Designing a minibinder against a DUF3558 protein from Virgisporangium ochraceum

The site on this DUF3558 domain-containing protein is mostly an exposed face of beta strands, where methionines, leucine and aromatic rings lie among acidic and basic side chains. A binder has to cover the greasy patches without leaving the neighboring charges buried and unpaired. All structures here are computed, so every effect on binding is a prediction rather than a measurement.

Target sequence: MLGPLAAALLFVSGCTSGDRADRSTTDAADTTPPSGLCVRLGNDLLRKLAPNFDTATWSGMDRACTRMDTGPGGALLDITLHDEPNYTDTECASEKIEATEFAVWLSADELTDVGEQACGYTVEGPGNRVDVWIVARRGPVHVRISYSRHGEELAAAKKNVKEVANAALALA

Starting binder, 75 residues: MKPWKDLTPEEKKKELKEDAEEDIHSVTRRAKIVQWKLDASKDDEEYEEYDEEYDALTELFNALQKAAEIIEKIR

Folding the sequences together gives this model.
């Protein structure tokens, strides 16, 4: 039977609050060069969202660029590309249901500079935590970005997420 | 979709990568919700429960990324 990978993963749940930055040991031998969405977007752009970002250490996923690092210079970042024709409309409708309590939705006027069709929202939390979520389409290509970081100003976060969204849309 | 046995090695790799991408997205989405719950926590016990969940989600995320690296090495 085709099962999800979750059952094959390690059941390690002994790590309490990990405030330590974990660095992987660097291997001198590299059998697969970095490729995929993170590499195509590039360090300079992605470091606007997550200053610690390094394409050399992220996976080579073709249609996704993700990071969960809440330490200094890190962020929760999830960028995905899609080609289903109604993806942006479907995601907007679904997210409006789920984010209603916390979200401040962006107006159409605020999103005229990202793709041809877009929606999105922001959330502000303690510790100057900001969330920015945007889904957008240009032609047949859709991008979704979910971003969360502490210690950043909302206006800067919105600007940077839009810039990354447009860059991702242009890669198609 | 073709049966698994009829897929080329590249098609099999693509399917496994898409599955990993979906799992990673599910984890990052739950982490976002847990962060909202932490923001809204009413007492130390509730906060600690969500904080533990966030740590577990971080460990799961790291395991899924390692799985994606293994998938990339499939010939």
């Amino acid at each position: 039977m085709l099962g999800p990978l979750a059952a094959a993963l390690l059941f390690v749940s002994g790590c309490t609050s990990g405030d330590r930055a974990d660095r992987s040991t660097t291997d001198a031998a590299d059998t697969t060069p970095p490729s995929g969405l993170c590499v195509r977007l590039g360090n300079d752009l992605l470091r606007k969202l997550a200053p610690n970002f390094d394409t050399a250490t992220w996976s080579g996923m073709d249609r996704a660029c993700t990071r969960m690092d809440t330490g200094p210079g890190g962020a929760l970042l999830d960028i995905t590309l899609h080609d289903e024709p109604n993806y942006t409309d479907t995601e907007c409708a679904s997210e409006k249901i789920e984010a209603t309590e916390f979200a401040v939705w962006l107006s159409a006027d605020e999103l005229t500079d990202v793709g041809e069709q877009a929606c999105g929202y922001t959330v502000e939390g303690p510790g100057n935590r900001v969330d920015v979520w945007i889904v957008a389409r240009r032609g047949p290509v859709h991008v979704r970005i979910s971003y969360s970081r502490h210690g950043e100003e909302l206006a800067a976060a919105k600007k940077n997420v839009k810039e990354v969204a447009n860059a991702a849309l242009a890669l198609a | 979709m073709k049966p698994w046995k009829d897929l080329t090695p590249e098609e099999k790799k693509k399917e496994l990568k898409e599955d990993a991408e979906e799992d990673i997205h599910s984890v990052t989405r739950r982490a976002k919700i847990v962060q909202w719950k932490l923001d809204a926590s009413k007492d130390d016990e509730e906060y600690e429960e969500y904080d533990e969940e966030y740590d577990a989600l971080t460990e799961l995320f790291n395991a899924l990324q390692k799985a994606a690296e293994i998938i990339e090495k499939i010939r």

The binder presents two helices. Helix 1 runs from the target's M61 and D62, past D78 and R144, to the region around V123 and R129. Helix 2 lies against the target's M61 and T66 to T70. Mutations always refer to the binder, and each design is compared with the reference, the best design up to that point, which is initially the starting binder.

With Q35K/D55P, predicted binding is much weaker, and no reliable bound arrangement emerges. In helix 1, Q35 rests against the target's R129, while D55 in helix 2 has no persistent partner. Lysine could be repelled by that arginine and proline could disrupt the helix, but their effects cannot be separated.

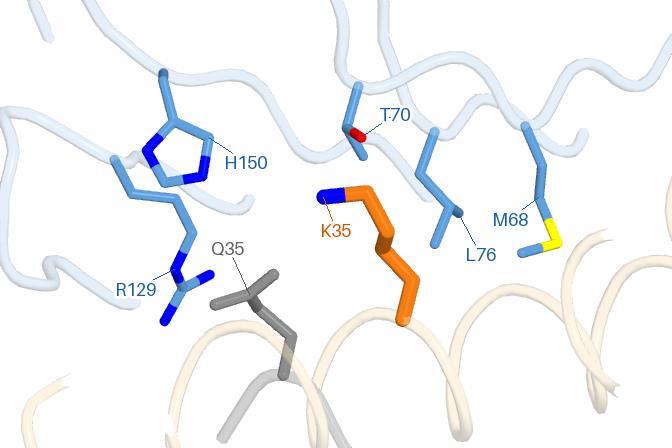
Q35K overlaid on the reference pose near target L76, R129 and H150, with the old side chain gray, the new one orange and target residues blue. Each close-up shows one of several predicted models, with close polar atoms joined by dashes; the text goes by what most predictions agree on, which may be fewer bonds.

W36F is disfavored by the calculation. The helix 1 tryptophan packs against the target's A99, F102, Y121 and V123 and hydrogen bonds to D131. Phenylalanine, smaller and without a ring NH, only grazes target P126 and R129. The binder moves, and its K32 loses a salt bridge to target E95.

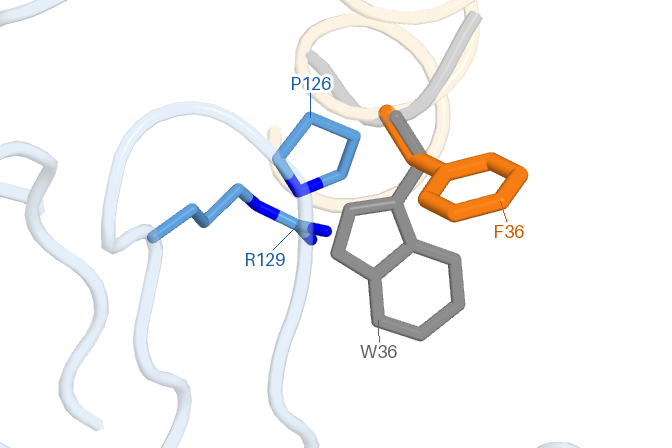
W36F by target P126 and R129, with the old binder overlaid on the new pose.

The modelled interaction also gets weaker with W36M. Methionine reaches target T100 and R129 in a shifted pose, giving up the tryptophan's hydrophobic partners and its bond to D131. Both replacements suggest that greasiness alone is insufficient here, and that the indole's breadth or hydrogen bond donor matters.

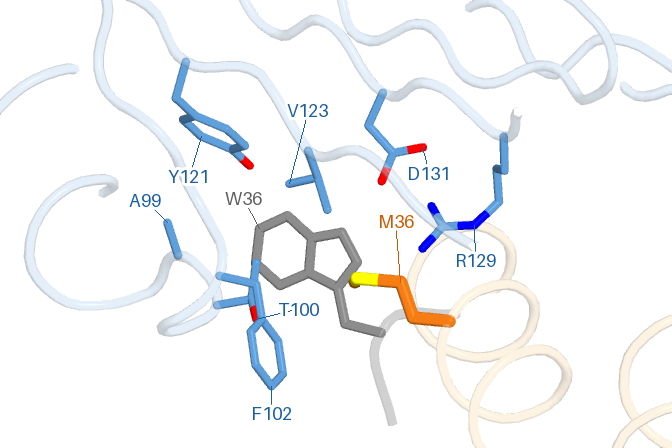
W36M among target residues including T100, F102, Y121, R129 and D131.

F61Q makes predicted binding weaker. F61, in helix 2, lies across target T66, R67 and M68, whereas glutamine keeps only M68. The pose shifts and the binder's T28 loses its hydrogen bond to target D78. A flexible amide probably covers this stretch of strand less well than a flat ring.

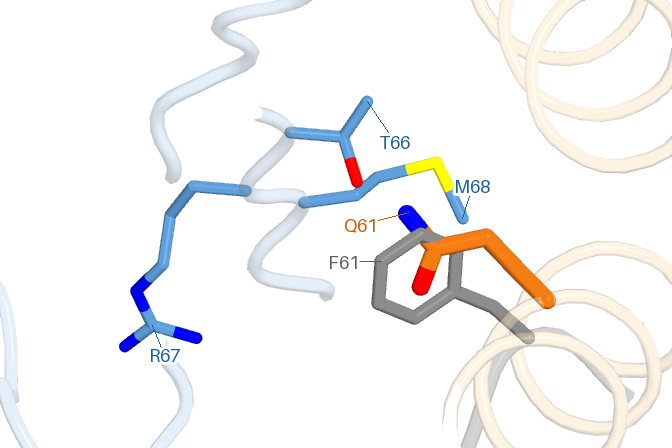
F61Q beside target T66, R67 and M68.

The calculation disfavors F61Y as well. Tyrosine retains the phenylalanine's packing and adds hydrogen bonds to target T66 and the backbone of T66 and R67. The contacts do not explain the decline, though the binder does move, and burying a hydroxyl may cost more than its bonds return.

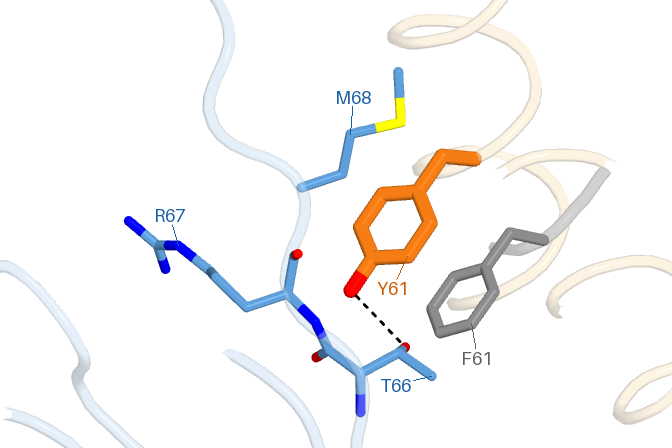
F61Y beside target T66, R67 and M68.

K73R leaves predicted binding essentially unchanged. Neither side chain makes a lasting target contact from this spot near the end of helix 2, and the positive charge is conserved.

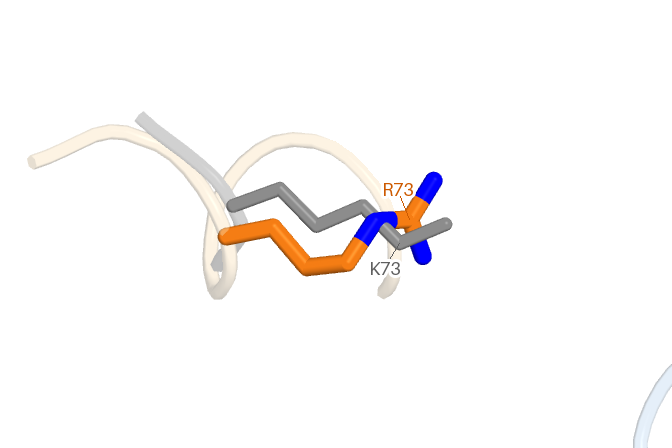
K73R with the old binder overlaid on the new pose and no target residue close enough to draw.

With H25Y, predicted binding is stronger. The histidine, midway along helix 1, hydrogen bonds to target D78 and R144 and packs against R144. Tyrosine packs against both of these and S146, and hydrogen bonds to target W133. The pose adjusts, bringing the binder's E22 into a salt bridge with target R144, while its T28 loses the bond to D78. The longer ring plausibly covers more of the sheet and places its hydroxyl within reach of a new partner. H25Y is carried forward in the new reference.

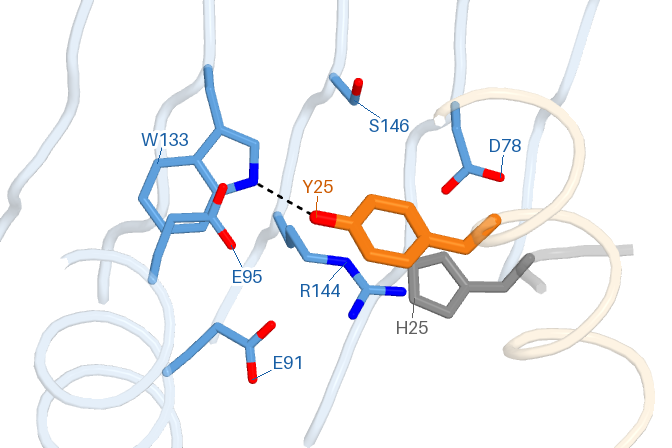
H25Y among target residues including D78, W133, R144 and S146.

A68K is strongly disfavored by the calculation. The helix 2 alanine sits against target M61. Lysine still touches that methionine, but the binder shifts, its I24 comes off M61, and its K17 loses the salt bridge to target D62. A long, charged side chain seems to fit poorly where a methyl group allows close approach.

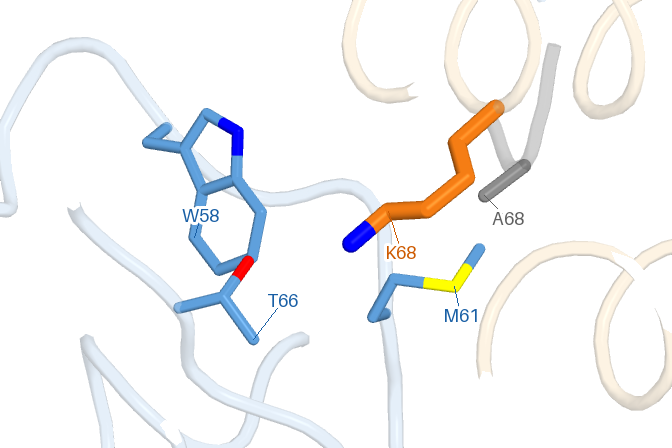
A68K near target W58, M61 and T66.

For E22W/E69L, the modelled interaction gets weaker. Tryptophan in helix 1 replaces the salt bridge between E22 and target R144 with only glancing contact. In helix 2, leucine gains packing on target W58 and S59, where E69 has no stable partner. Losing the charge pair may outweigh the added packing, although neither mutation is tested alone.

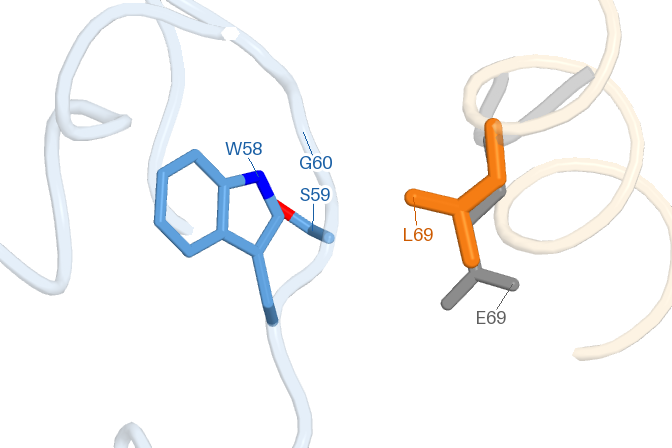
E69L near target W58, S59 and G60, with the old binder overlaid on the new pose.

Predicted binding is far weaker with K32S/F61D, which yields no dependable pose. In the current reference, K32 of helix 1 packs on target L76, D131 and S148 and hydrogen bonds to S146, while F61 covers target T66 to M68. Serine removes most of the lysine's reach, and aspartate puts a charge in place of a packing ring. Either or both could be responsible.

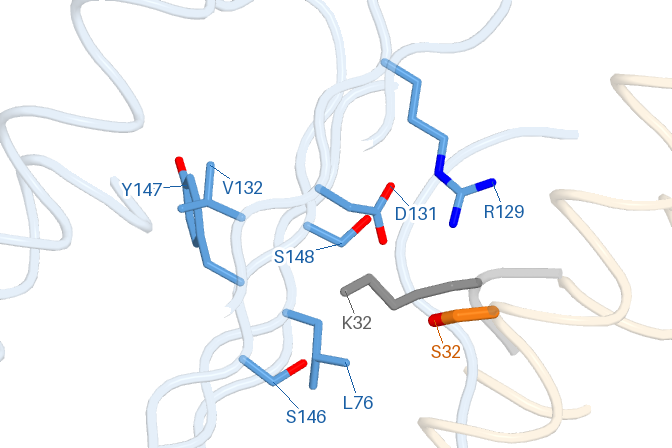
K32S among target residues including L76, D131, S146 and S148.

Y25W makes the modelled interaction much weaker. Tryptophan packs on the same target residues as tyrosine, D78, R144 and S146, but lacks the hydrogen bond to W133. Farther along helix 1, the binder's D39 stops packing on target H150. The position appears to suit tyrosine's particular shape and hydroxyl, since extra aromatic bulk is no substitute.

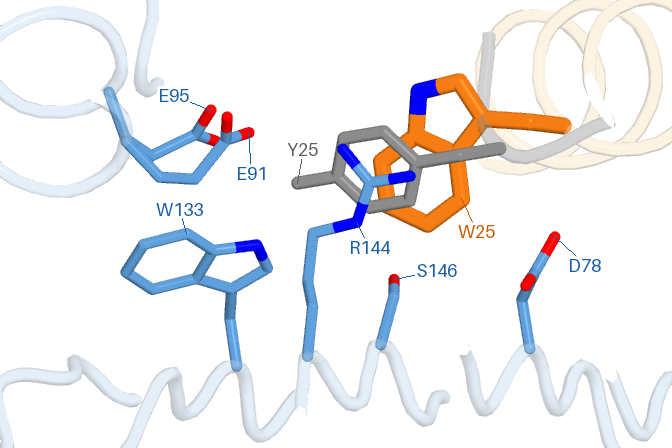
Y25W among target residues including D78, W133, R144 and S146.

The calculation is roughly indifferent to T28H/F61T. In helix 1, T28 only brushes target L76 and D78, whereas histidine packs along L76 to D78 and against S146, to which it also hydrogen bonds. Threonine at binder position 61 keeps only the contact with target M68. A gain on one helix may offset a loss on the other, but that is an inference, and neither mutation is kept.

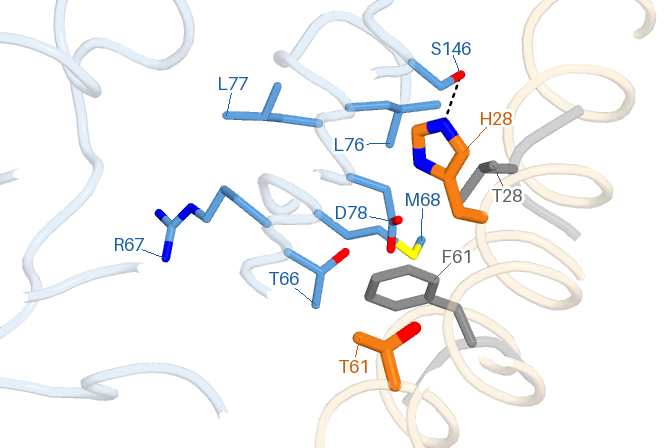
T28H/F61T with target T66 to M68, L76 to D78 and S146.

Y25H/Q35S leads to much weaker predicted binding. Histidine recovers its hydrogen bonds to target D78 and R144 but gives up W133. Serine trades the packing of Q35 on target L76 for hydrogen bonds to R129, and as the pose shifts, the binder's K32 leaves L76 and D131. The result agrees with the earlier preference for tyrosine over histidine, though the serine's share is unknown.

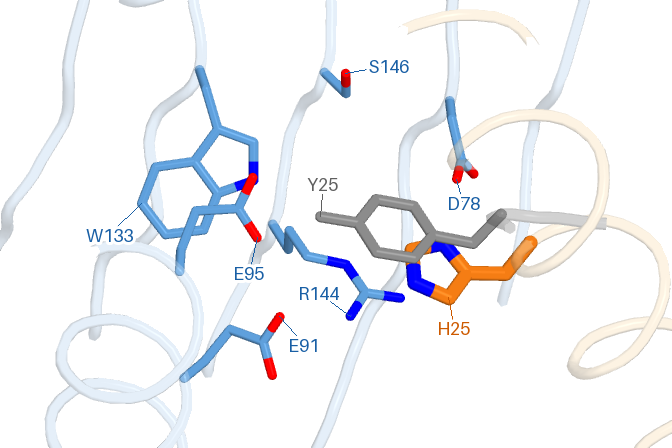
Y25H among target residues including D78, W133, R144 and S146.

With E72K, the modelled interaction stays about the same. Near the end of helix 2, E72 packs on target M61 and hydrogen bonds to the backbone of D62, but sits close to that aspartate's negative charge. Lysine instead packs on target G60 and bonds to its backbone. Relieving the repulsion brings no evident benefit, perhaps because other contacts are lost with it.

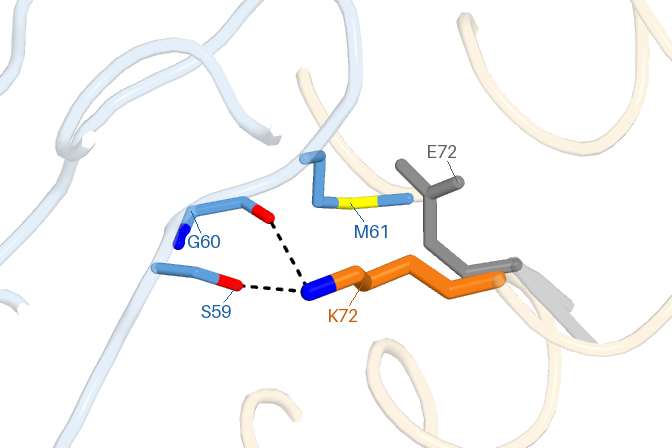
E72K near target S59, G60 and M61, with the old binder overlaid on the new pose.

A67L has no appreciable effect on predicted binding. Neither alanine nor leucine engages the target consistently from this helix 2 position, so the added hydrophobic surface apparently goes unused.

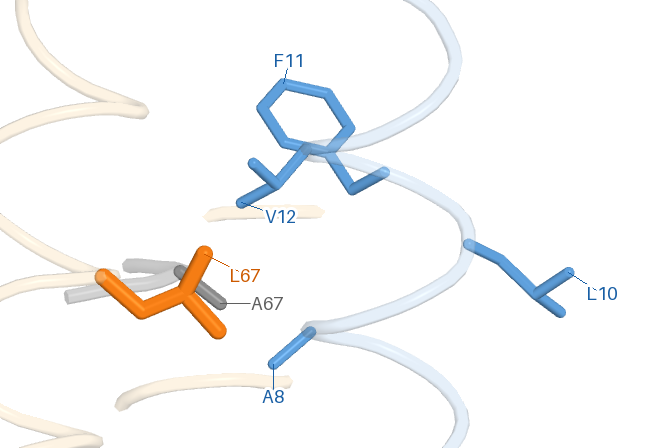
A67L with target A8, L10, F11 and V12.

K32I/Q35E is favored by the calculation. Isoleucine keeps the lysine's packing on target L76 and S148 and drops its contacts with D131 and S146, while its backbone hydrogen bonds to R129. Glutamate packs on target T70, where glutamine touches L76. The binder's T28 also settles against target D78, and its R29 bonds to target Y121. A branched hydrocarbon may suit the surface beside L76 better than a partly buried charge. Glutamate could complement nearby R129, but shows no salt bridge to it. The gain belongs to the pair, and both mutations are carried forward.

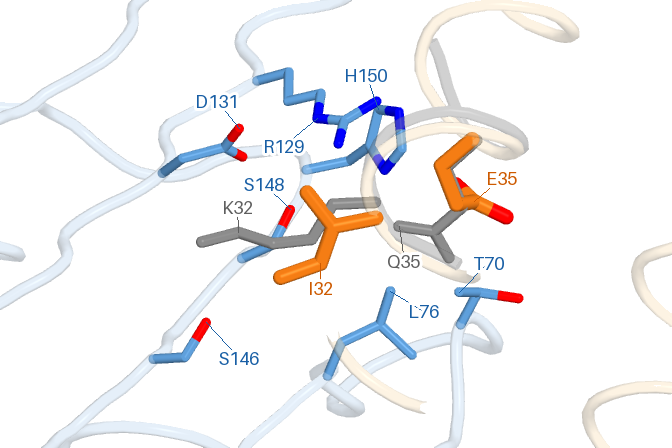
K32I/Q35E among target residues including T70, L76, R129 and S148.

The best design overall is therefore H25Y/K32I/Q35E. Its interface is modelled with confidence, and its predicted binding is much stronger than that of the starting binder.

Final binder: MKPWKDLTPEEKKKELKEDAEEDIYSVTRRAIIVEWKLDASKDDEEYEEYDEEYDALTELFNALQKAAEIIEKIR

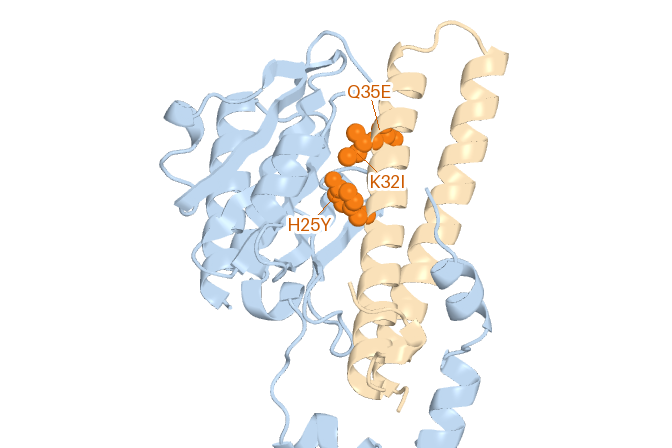
The final complex, with the target pale blue, the binder pale orange and the side chains that differ from the start as orange spheres.

Against this target, the predictions favor a helix 1 with tyrosine at 25, packed on target D78 and R144 and bonded to W133, and tryptophan at 36, bonded to target D131 and, in the final pose, lying along V123 to P126 and R129. Between them they favor isoleucine at 32, against target L76, together with glutamate at 35. The final model also pairs binder K17, E22, R29 and D39 with target D62, R144, E95 and R129, respectively, although none of these salt bridges is tested in isolation.

On helix 2, the predictions favor a small residue at 68 against target M61 and phenylalanine at 61 across target T66 to M68, with threonine tolerated there in combination with T28H. Binder positions 67, 72 and 73 accept the changes tried. The calculation argues against smaller hydrophobic residues at 36, histidine or tryptophan at 25, glutamine or tyrosine at 61 and lysine at 68, and it does not reliably reward extra hydrogen bonds or bulk.